Client: The site on my target features a tyrosine near the N-terminus, right after a pair of glutamates. The protein is a putative Se/S carrier protein-like domain-containing protein from Bacillota, possibly just one domain of it.

Target: MEEYGLTTFKSTQFALQGESILKEEKIIFKTIPTPREVSQSCGLALLFGIDDIEEVKNLIEEKRLNIDGLYKYTKENHRAKAEKIL

Starting antibody Fv: VH: EVQLQQSGADLVKPGASVKLSCTASGFTDTRYQMHWVKQRPEQGLEWIGRIYPKKGLIKYDPKFQGKATITTDTSSNTAYLQLSSLTSEDTAVYYCASGDPGTLFKKDYWGQGTSVTVSS VL: DIQMTQSPASLSASVGETVTITCRASGNLFDFLAWYQQKQGKSPQLLVYSADNLADGVPSRFSGSGSGTQYSLKINSLQPEDFGSYYCQHGFFPPYTFGGGTKLEIK

A model of the two together, with the target as the first chain:
């Protein structure tokens, strides 16, 4: 089972700002197309390790990230699901 | 120049605890991370965990949860690895390793290793 | 957790030969993979980071390649100093596990 943190954004600008903030905070991430398991099928999302979720939540609470949603994203046996945290 | 200096070898009894140290010097940015790595005799490398001293954030490989405790003393730029309830499986060389900020997944700098021998 | 399968576990080769060592991951590493060399009795040393970038001071006869779940380290024209052990390690998310290692020995 693979478990990830996932943030989605309302705009490309917010996603690019998110990339800059995660780089500054030394959070390893990958920019991906928003997975179809999230209700919106368009846009950019940031995928990061499950153990970094609390760190990312703190950045959101500090208004340093402007997200559409924060998810626990899991993949098992060719199936994926997204559980919304924020 | 970055250097990681580790504490000396330890011979310890089963059931005891040991605390290893790794002192960092030469980093220009305090946002470095310190990783701990285990290598049993004639075996491969095992990642134990890491600490991000500036943020106080710690992560462990689950198989070292309860065995290993990573701490720091930021005033001396020293990271510690404490191993509890020692068994023969803990006999190994333990390395600390770090990289410059922005290269967190690679480890450019390694300590010389500390040998721990657990014997009855 | 990502499992890393490194092959071969051991390899015998002569000076001047070209060898390839592989790592396969149980999930996408997004190119966050490093290769290390460890000579007997010494600490590991970084060879390659981000799948295909040589670390400072590493000879150009070393090269890394791959993406996704499969990665390789190639050593062209082996030199006497290249014999030792090699490990891959992924770095995308913890635990940052190592491959099982490859012992490269003189034939």
């Amino acid at each position: 089972m693979e478990e990830y943190g996932l943030t989605t954004f309302k705009s490309t600008q917010f996603a690019l700002q998110g990339e800059s903030i995660l780089k500054e905070e030394k959070i390893i991430f990958k920019t991906i197309p928003t997975p179809r398991e999230v209700s919106q099928s368009c846009g950019l999302a940031l995928l990061f390790g499950i153990d970094d979720i609390e760190e990312v939540k703190n950045l959101i609470e500090e208004k340093r990230l402007n997200i559409d949603g924060l998810y626990k994203y899991t993949k098992e046996n060719h199936r994926a699901k997204a559980e919304k945290i924020l | 120049e970055v250097q990681l200096q580790q504490s000396g070898a330890d011979l310890v009894k089963p059931g005891a605890s040991v605390k290893l140290s790794c002192t960092a010097s030469g980093f220009t940015d305090t946002r470095y991370q310190m990783h701990w790595v285990k290598q049993r005799p004639e075996q491969g490398l095992e990642w134990i965990g890491r600490i991000y001293p500036k943020k106080g954030l710690i992560k462990y490989d689950p198989k070292f949860q309860g065995k290993a405790t990573i701490t720091t003393d930021t005033s001396s730029n020293t990271a510690y690895l404490q191993l509890s309830s020692l068994t023969s499986e803990d006999t190994a060389v333990y390395y600390c390793a770090s990289g410059d900020p922005g290269t967190l997944f690679k480890k450019d700098y390694w300590g010389q290793g500390t040998s721990v021998t657990v014997s009855s | 957790d990502i499992q890393m399968t490194q092959s071969p576990a051991s390899l015998s080769a002569s000076v001047g030969e070209t060898v390839t060592i592989t790592c396969r991951a149980s999930g996408n590493l997004f190119d966050f993979l490093a290769w290390y060399q460890q000579k007997q009795g010494k600490s590991p040393q970084l060879l390659v980071y981000s799948a295909d970038n040589l670390a400072d001071g590493v000879p150009s006869r070393f090269s890394g390649s791959g993406s996704g779940t499969q990665y390789s380290l190639k050593i062209n024209s082996l030199q006497p100093e290249d014999f030792g052990s090699y490990y891959c390690q992924h770095g995308f998310f913890p635990p940052y596990t190592f491959g099982g290692g490859t012992k490269l020995e003189i034939k």

Consultant: Every structure here, and every gain, loss or tie, is a computed estimate rather than a measurement. Numbering is sequential along each chain. HC and LC mark the binder's heavy and light chains, and unmarked residues are the target's. Each variant is compared with the baseline, the best design so far, which changes only when I say so.

Client: LC F92, in CDR-L3, rests against Y4, I28, F29, K30 and L47. Does LC F92L favour binding or disfavour it?

Consultant: The prediction strongly disfavours it, and no reliable pose emerges. Leucine is hydrophobic too, but probably cannot cover this broad patch as a ring does.

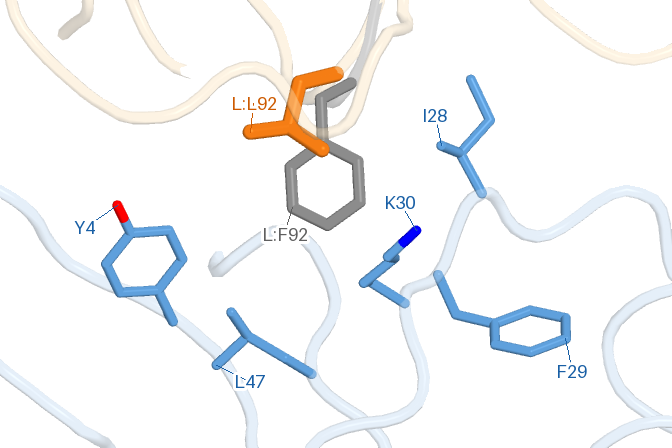
LC F92L, overlaid on the earlier pose, with Y4, I28, F29, K30 and L47 (old side chain gray, new orange, target residues blue). Each close-up shows one of several predicted models, with close polar atoms joined by dashes; the text follows the consensus of the predictions, so the two can differ.

Client: HC L104 has no stable contact, LC G27 grazes E2, and LC F30 lies against K30 and L47. Would combining HC L104R, LC G27I and LC F30M hurt the binder's grip?

Consultant: Yes, predicted binding weakens greatly. The complex has no dependable pose, and the mutations cannot be judged separately.

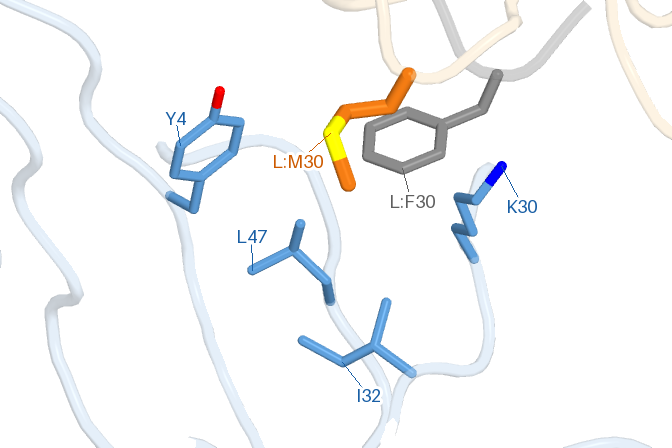
LC F30M with Y4, K30, I32 and L47.

Client: Does LC G27L alone, at that CDR-L1 glycine skimming E2, reduce affinity?

Consultant: Yes, predicted affinity falls sharply, again without a credible pose. The loop may need glycine's flexibility, or lack room for a bulky side chain.

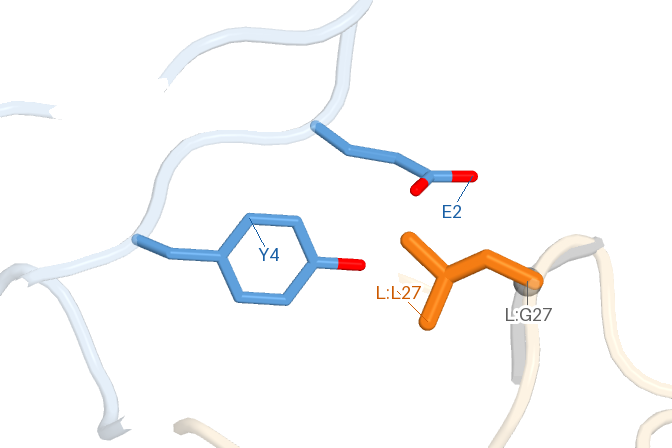
LC G27L, overlaid on the earlier pose, with E2 and Y4.

Client: LC P94 in CDR-L3 leans on D51. Does LC P94A favour binding or disfavour it?

Consultant: Favours it, as modelled, and this becomes the baseline. LC A94 hydrogen-bonds to D51 through its backbone, and HC K59 gains a salt bridge to D51. Replacing proline frees a backbone NH, which plausibly explains the gain.

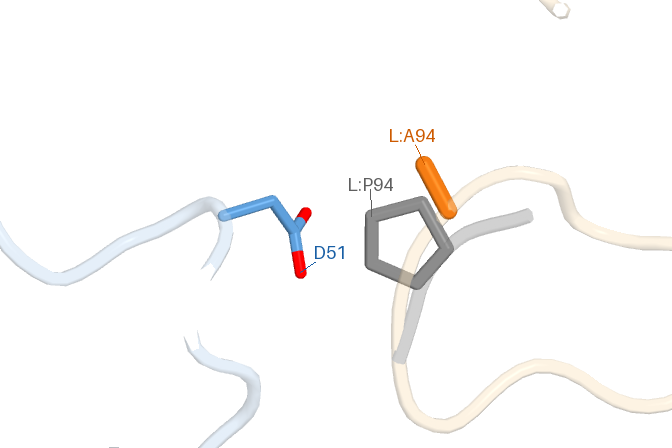
LC P94A with D51.

Client: HC K55 forms salt bridges with E25 and E55, HC T103 has no steady partner, and LC F93 touches Y4 and G49. Would HC K55D, HC T103N and LC F93Q together hurt the grip?

Consultant: Yes, modelled binding is much weaker, with no trustworthy pose. An aspartate facing glutamates could be repelled, though this variant cannot isolate that.

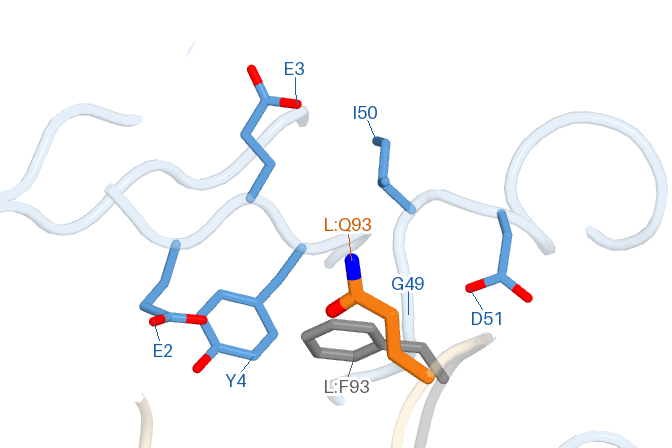
LC F93Q, overlaid on the earlier pose, with E3, Y4, G49 and I50.

Client: Does LC F93Q by itself, replacing the ring against Y4 and G49, reduce affinity?

Consultant: No, predicted affinity rises greatly, giving a new baseline. Glutamine keeps those contacts and hydrogen-bonds to the I50 backbone, while HC L104 now meets I28. A polar tip apparently suits this exposed backbone, so the previous loss points to the HC mutations.

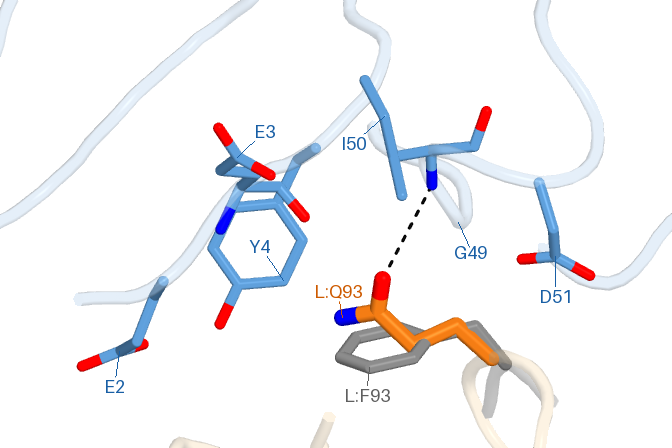
LC F93Q with E3, Y4, G49 and I50.

Client: LC G91 only brushes I28. Does LC G91L favour binding or disfavour it?

Consultant: Disfavours it, by the prediction. Leucine still hardly reaches I28. HC R31 gains a salt bridge with E24 but leaves K26, and HC L104 loses I28. The bulk may shift neighbouring loops without adding useful packing.

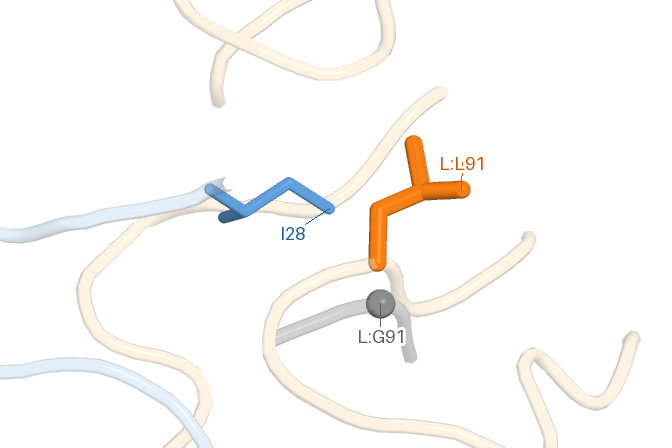
LC G91L with I28.

Client: HC Y52 in CDR-H2 lies against K26. Would HC Y52N hurt the grip?

Consultant: No, computed binding holds about steady. Asparagine makes no lasting contact, while HC K59 adds packing against D51. The ring seems dispensable, but a tie leaves the baseline unchanged.

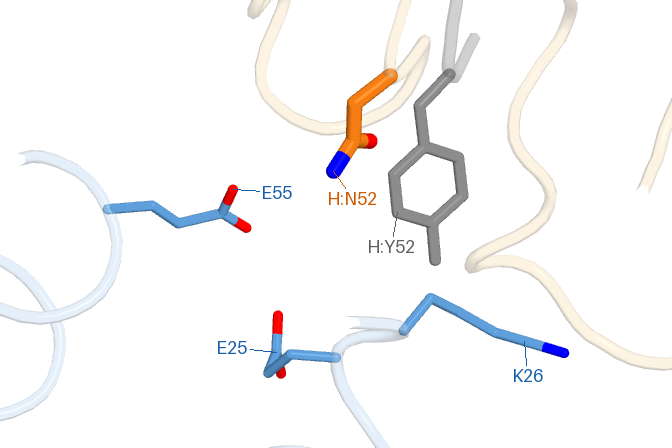
HC Y52N with E25, K26 and E55.

Client: HC L104 in CDR-H3 touches I28. Does HC L104I reduce affinity?

Consultant: No, predicted affinity seems steady. Isoleucine loses that contact, which suggests it contributes little.

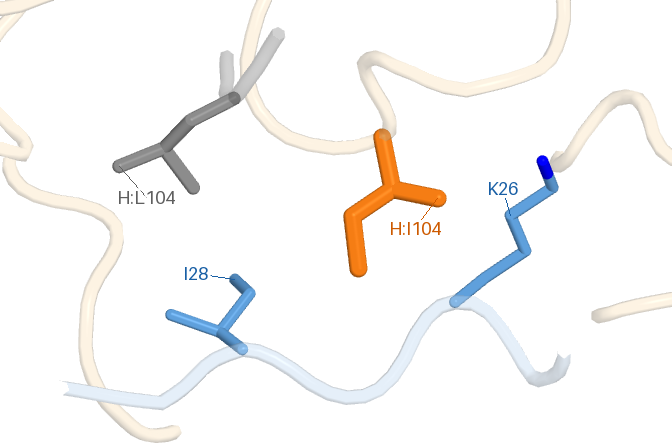
HC L104I, with the old binder overlaid on the new pose, beside K26 and I28.

Client: HC L57 meets E55, LC F30 covers Y4, K30 and L47, and LC G91 grazes I28. Do HC L57G, LC F30Y and LC G91H together favour binding or disfavour it?

Consultant: They heavily disfavour it in the model. HC G57 loses E55, LC Y30 keeps its partners, and LC H91 scarcely touches I28. Despite new HC hydrogen bonds to the K26 backbone, LC F92 loses I28 and K30. Disturbing that ring may be the cost, though no single mutation can be blamed.

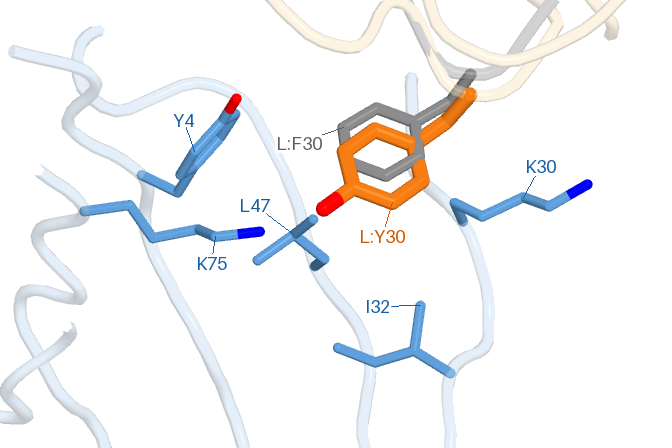
LC F30Y with Y4, K30 and L47.

Client: Would HC L104P, replacing the leucine against I28, hurt the grip?

Consultant: No, binding is expected to stay about level. Proline only skims K26 and I28, so the loop appears to tolerate both less contact and a constrained backbone.

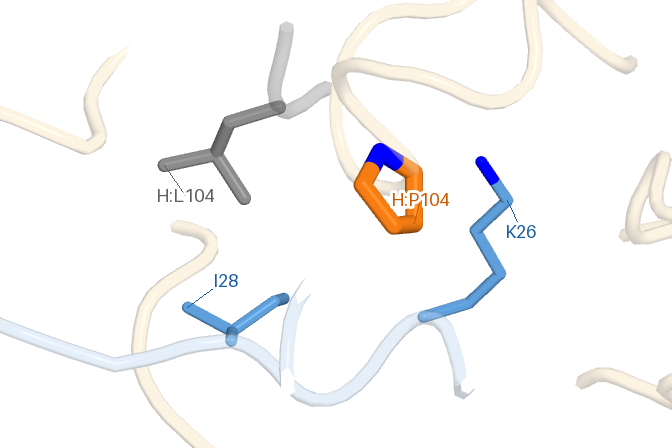
HC L104P, with the old binder overlaid on the new pose, beside K26 and I28.

Client: HC P101 touches K26, LC F30 covers Y4, K30 and L47, and LC A94 hydrogen-bonds to D51. Do HC P101S, LC F30M and LC A94D together reduce affinity?

Consultant: Yes, computed affinity drops steeply, and no convincing pose forms. Aspartate beside D51 could repel it, and methionine lacks the ring's flat face, but either explanation is conjecture.

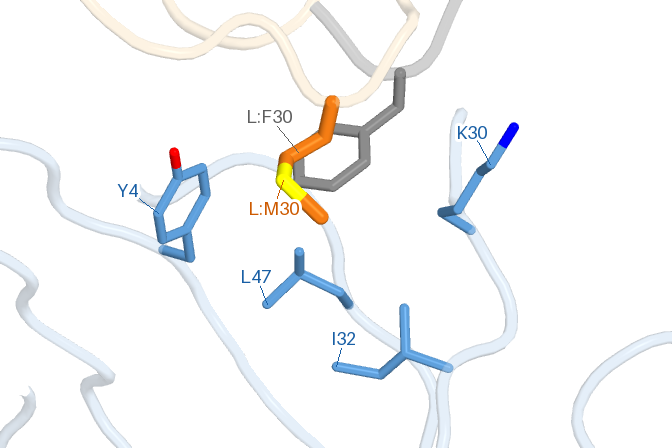
LC F30M with Y4, K30, I32 and L47.

Client: Does HC L104F, putting a ring where leucine meets I28, favour binding or disfavour it?

Consultant: Neither, the prediction suggests. Phenylalanine finds no consistent contact, so extra hydrophobic bulk seems to have nothing to fill.

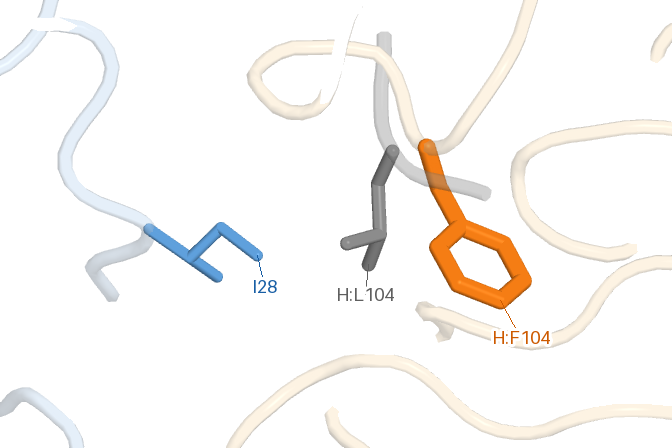
HC L104F with I28.

Client: HC R31 in CDR-H1 presses against the like-charged K26, HC P101 also touches K26, and HC L104 meets I28. Would HC R31D, HC P101E and HC L104I together hurt the grip?

Consultant: No, they improve predicted binding, and all join the baseline. HC D31 packs against K26, HC E101 grazes it, and HC I104 has no stable contact. HC T103 gains K23, and LC A94 adds packing with D51. Since HC L104I alone was neutral, more favourable charge around K26 is the likely reason, though neither acid forms a salt bridge or can be credited alone.

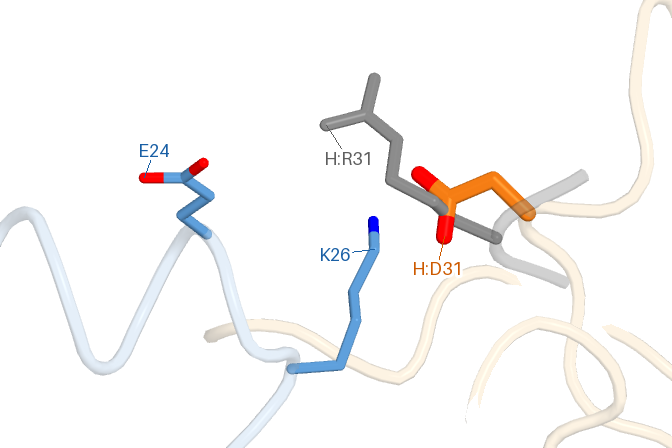
HC R31D with E24 and K26.

Client: HC L57 in CDR-H2 rests on E55. Does HC L57R reduce affinity?

Consultant: No, modelled affinity is about unchanged. Arginine forms salt bridges with E25 and E55 and a hydrogen bond to the E25 backbone. The cost of shedding water from these charges may cancel the benefit.

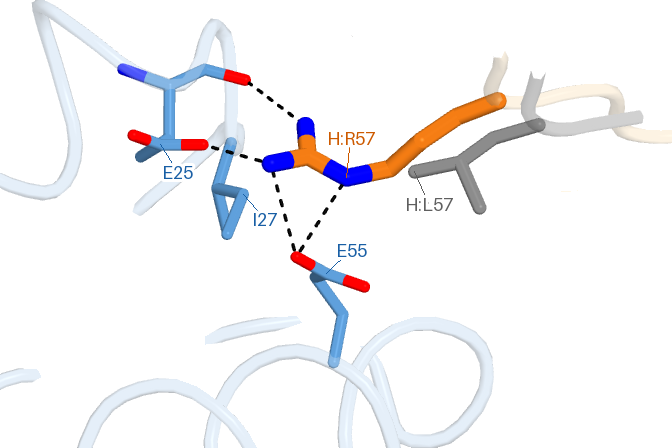
HC L57R with E25, I27 and E55.

Client: LC A94 touches D51 and bonds to it through its backbone. Does LC A94K favour binding or disfavour it?

Consultant: Disfavours it, as computed. Lysine keeps those contacts and adds salt bridges to D51 and D52, but HC K59 trades its D51 salt bridge for a backbone hydrogen bond. The lysines probably compete for the same acid.

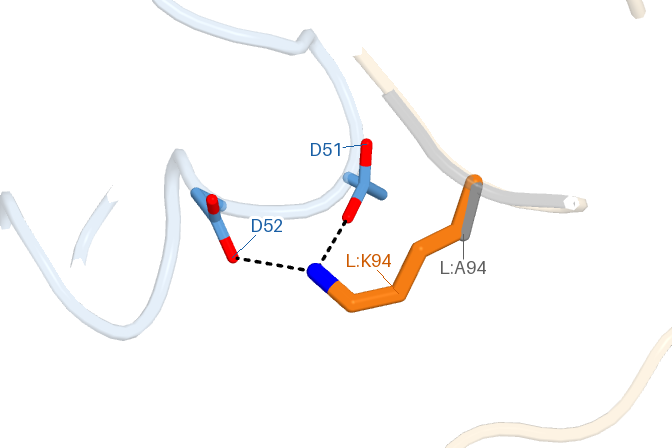
LC A94K with D51 and D52.

Client: LC F30 in CDR-L1 spans Y4, K30 and L47. Would LC F30V hurt the grip?

Consultant: Yes, it should weaken binding, by the prediction. Valine reaches only K30, and LC F92 loses its own K30 contact, although LC D31 gains a salt bridge there. Valine is probably too short to cover the patch.

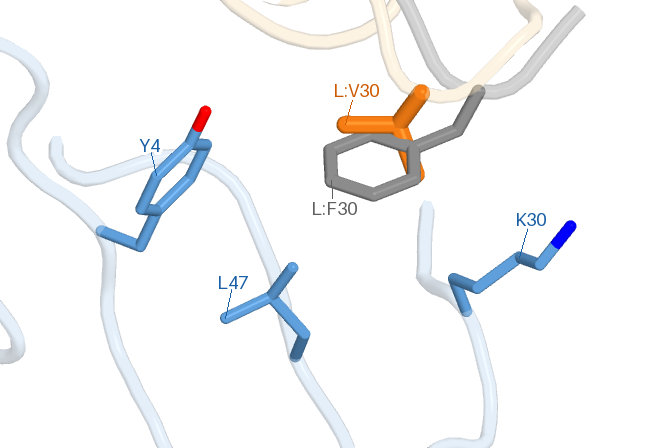
LC F30V with Y4, K30 and L47.

Client: HC D31 touches K26, HC E101 brushes it, and LC Q93 lies against Y4 and G49. Do HC D31W, HC E101R and LC Q93R together reduce affinity?

Consultant: Yes, predicted affinity decreases greatly. Both HC positions lose K26, and LC R93 bonds to the E3 backbone and keeps G49 but leaves Y4. HC T103 loses K23, HC F105 loses I28, and LC F92 loses K30. Positive charge returning near K26 may contribute, but the causes are entangled.

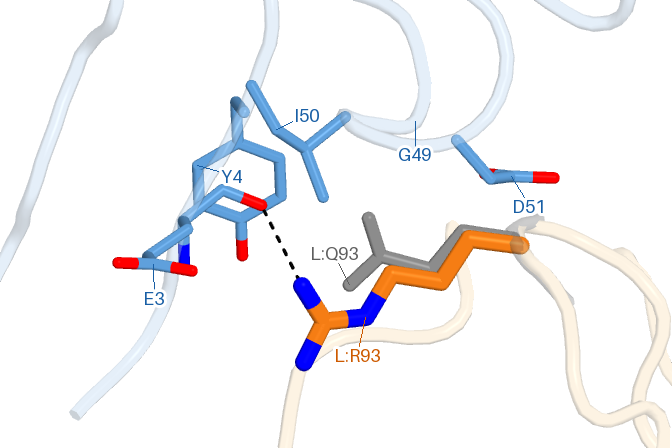
LC Q93R with E3, Y4, G49 and I50.

Client: Which design comes out best overall?

Consultant: The one carrying LC P94A, LC F93Q, HC R31D, HC P101E and HC L104I. Its interface is modelled with confidence, and it is predicted to bind far better than the start.

Final Fv: VH: EVQLQQSGADLVKPGASVKLSCTASGFTDTDYQMHWVKQRPEQGLEWIGRIYPKKGLIKYDPKFQGKATITTDTSSNTAYLQLSSLTSEDTAVYYCASGDEGTIFKKDYWGQGTSVTVSS VL: DIQMTQSPASLSASVGETVTITCRASGNLFDFLAWYQQKQGKSPQLLVYSADNLADGVPSRFSGSGSGTQYSLKINSLQPEDFGSYYCQHGFQAPYTFGGGTKLEIK

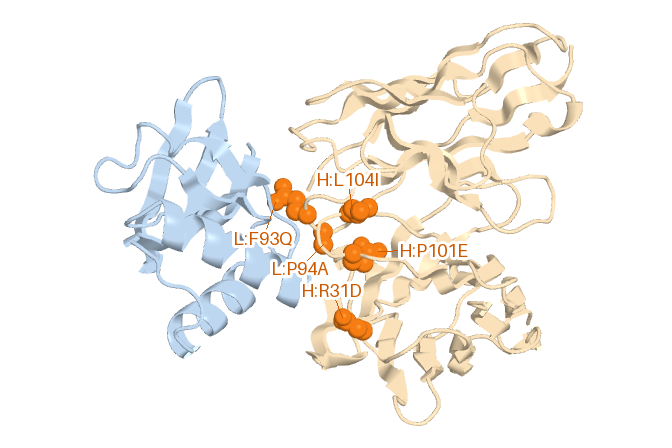
The final complex, with the target pale blue, the binder pale orange and side chains that differ from the start as orange spheres.

Client: So what does this target want from a binder?

Consultant: The predictions favour aromatic rings at LC F92 and LC F30 over the patch around Y4, K30 and L47, with LC F92 also reaching I28 and F29. They favour polar LC Q93 beside G49, and small LC A94 offering its backbone NH to D51. The acidic surroundings appear to suit HC K55 at E25 and HC K59 at D51 and D52, while K26 seems to prefer acidic neighbours such as HC D31 and HC E101. HC positions 52, 57 and 104 tolerate some change.

The predictions argue against shrinking those LC rings, putting bulk at LC G27 or LC G91, or adding a competing lysine at LC 94. New salt bridges alone do not guarantee better predicted binding.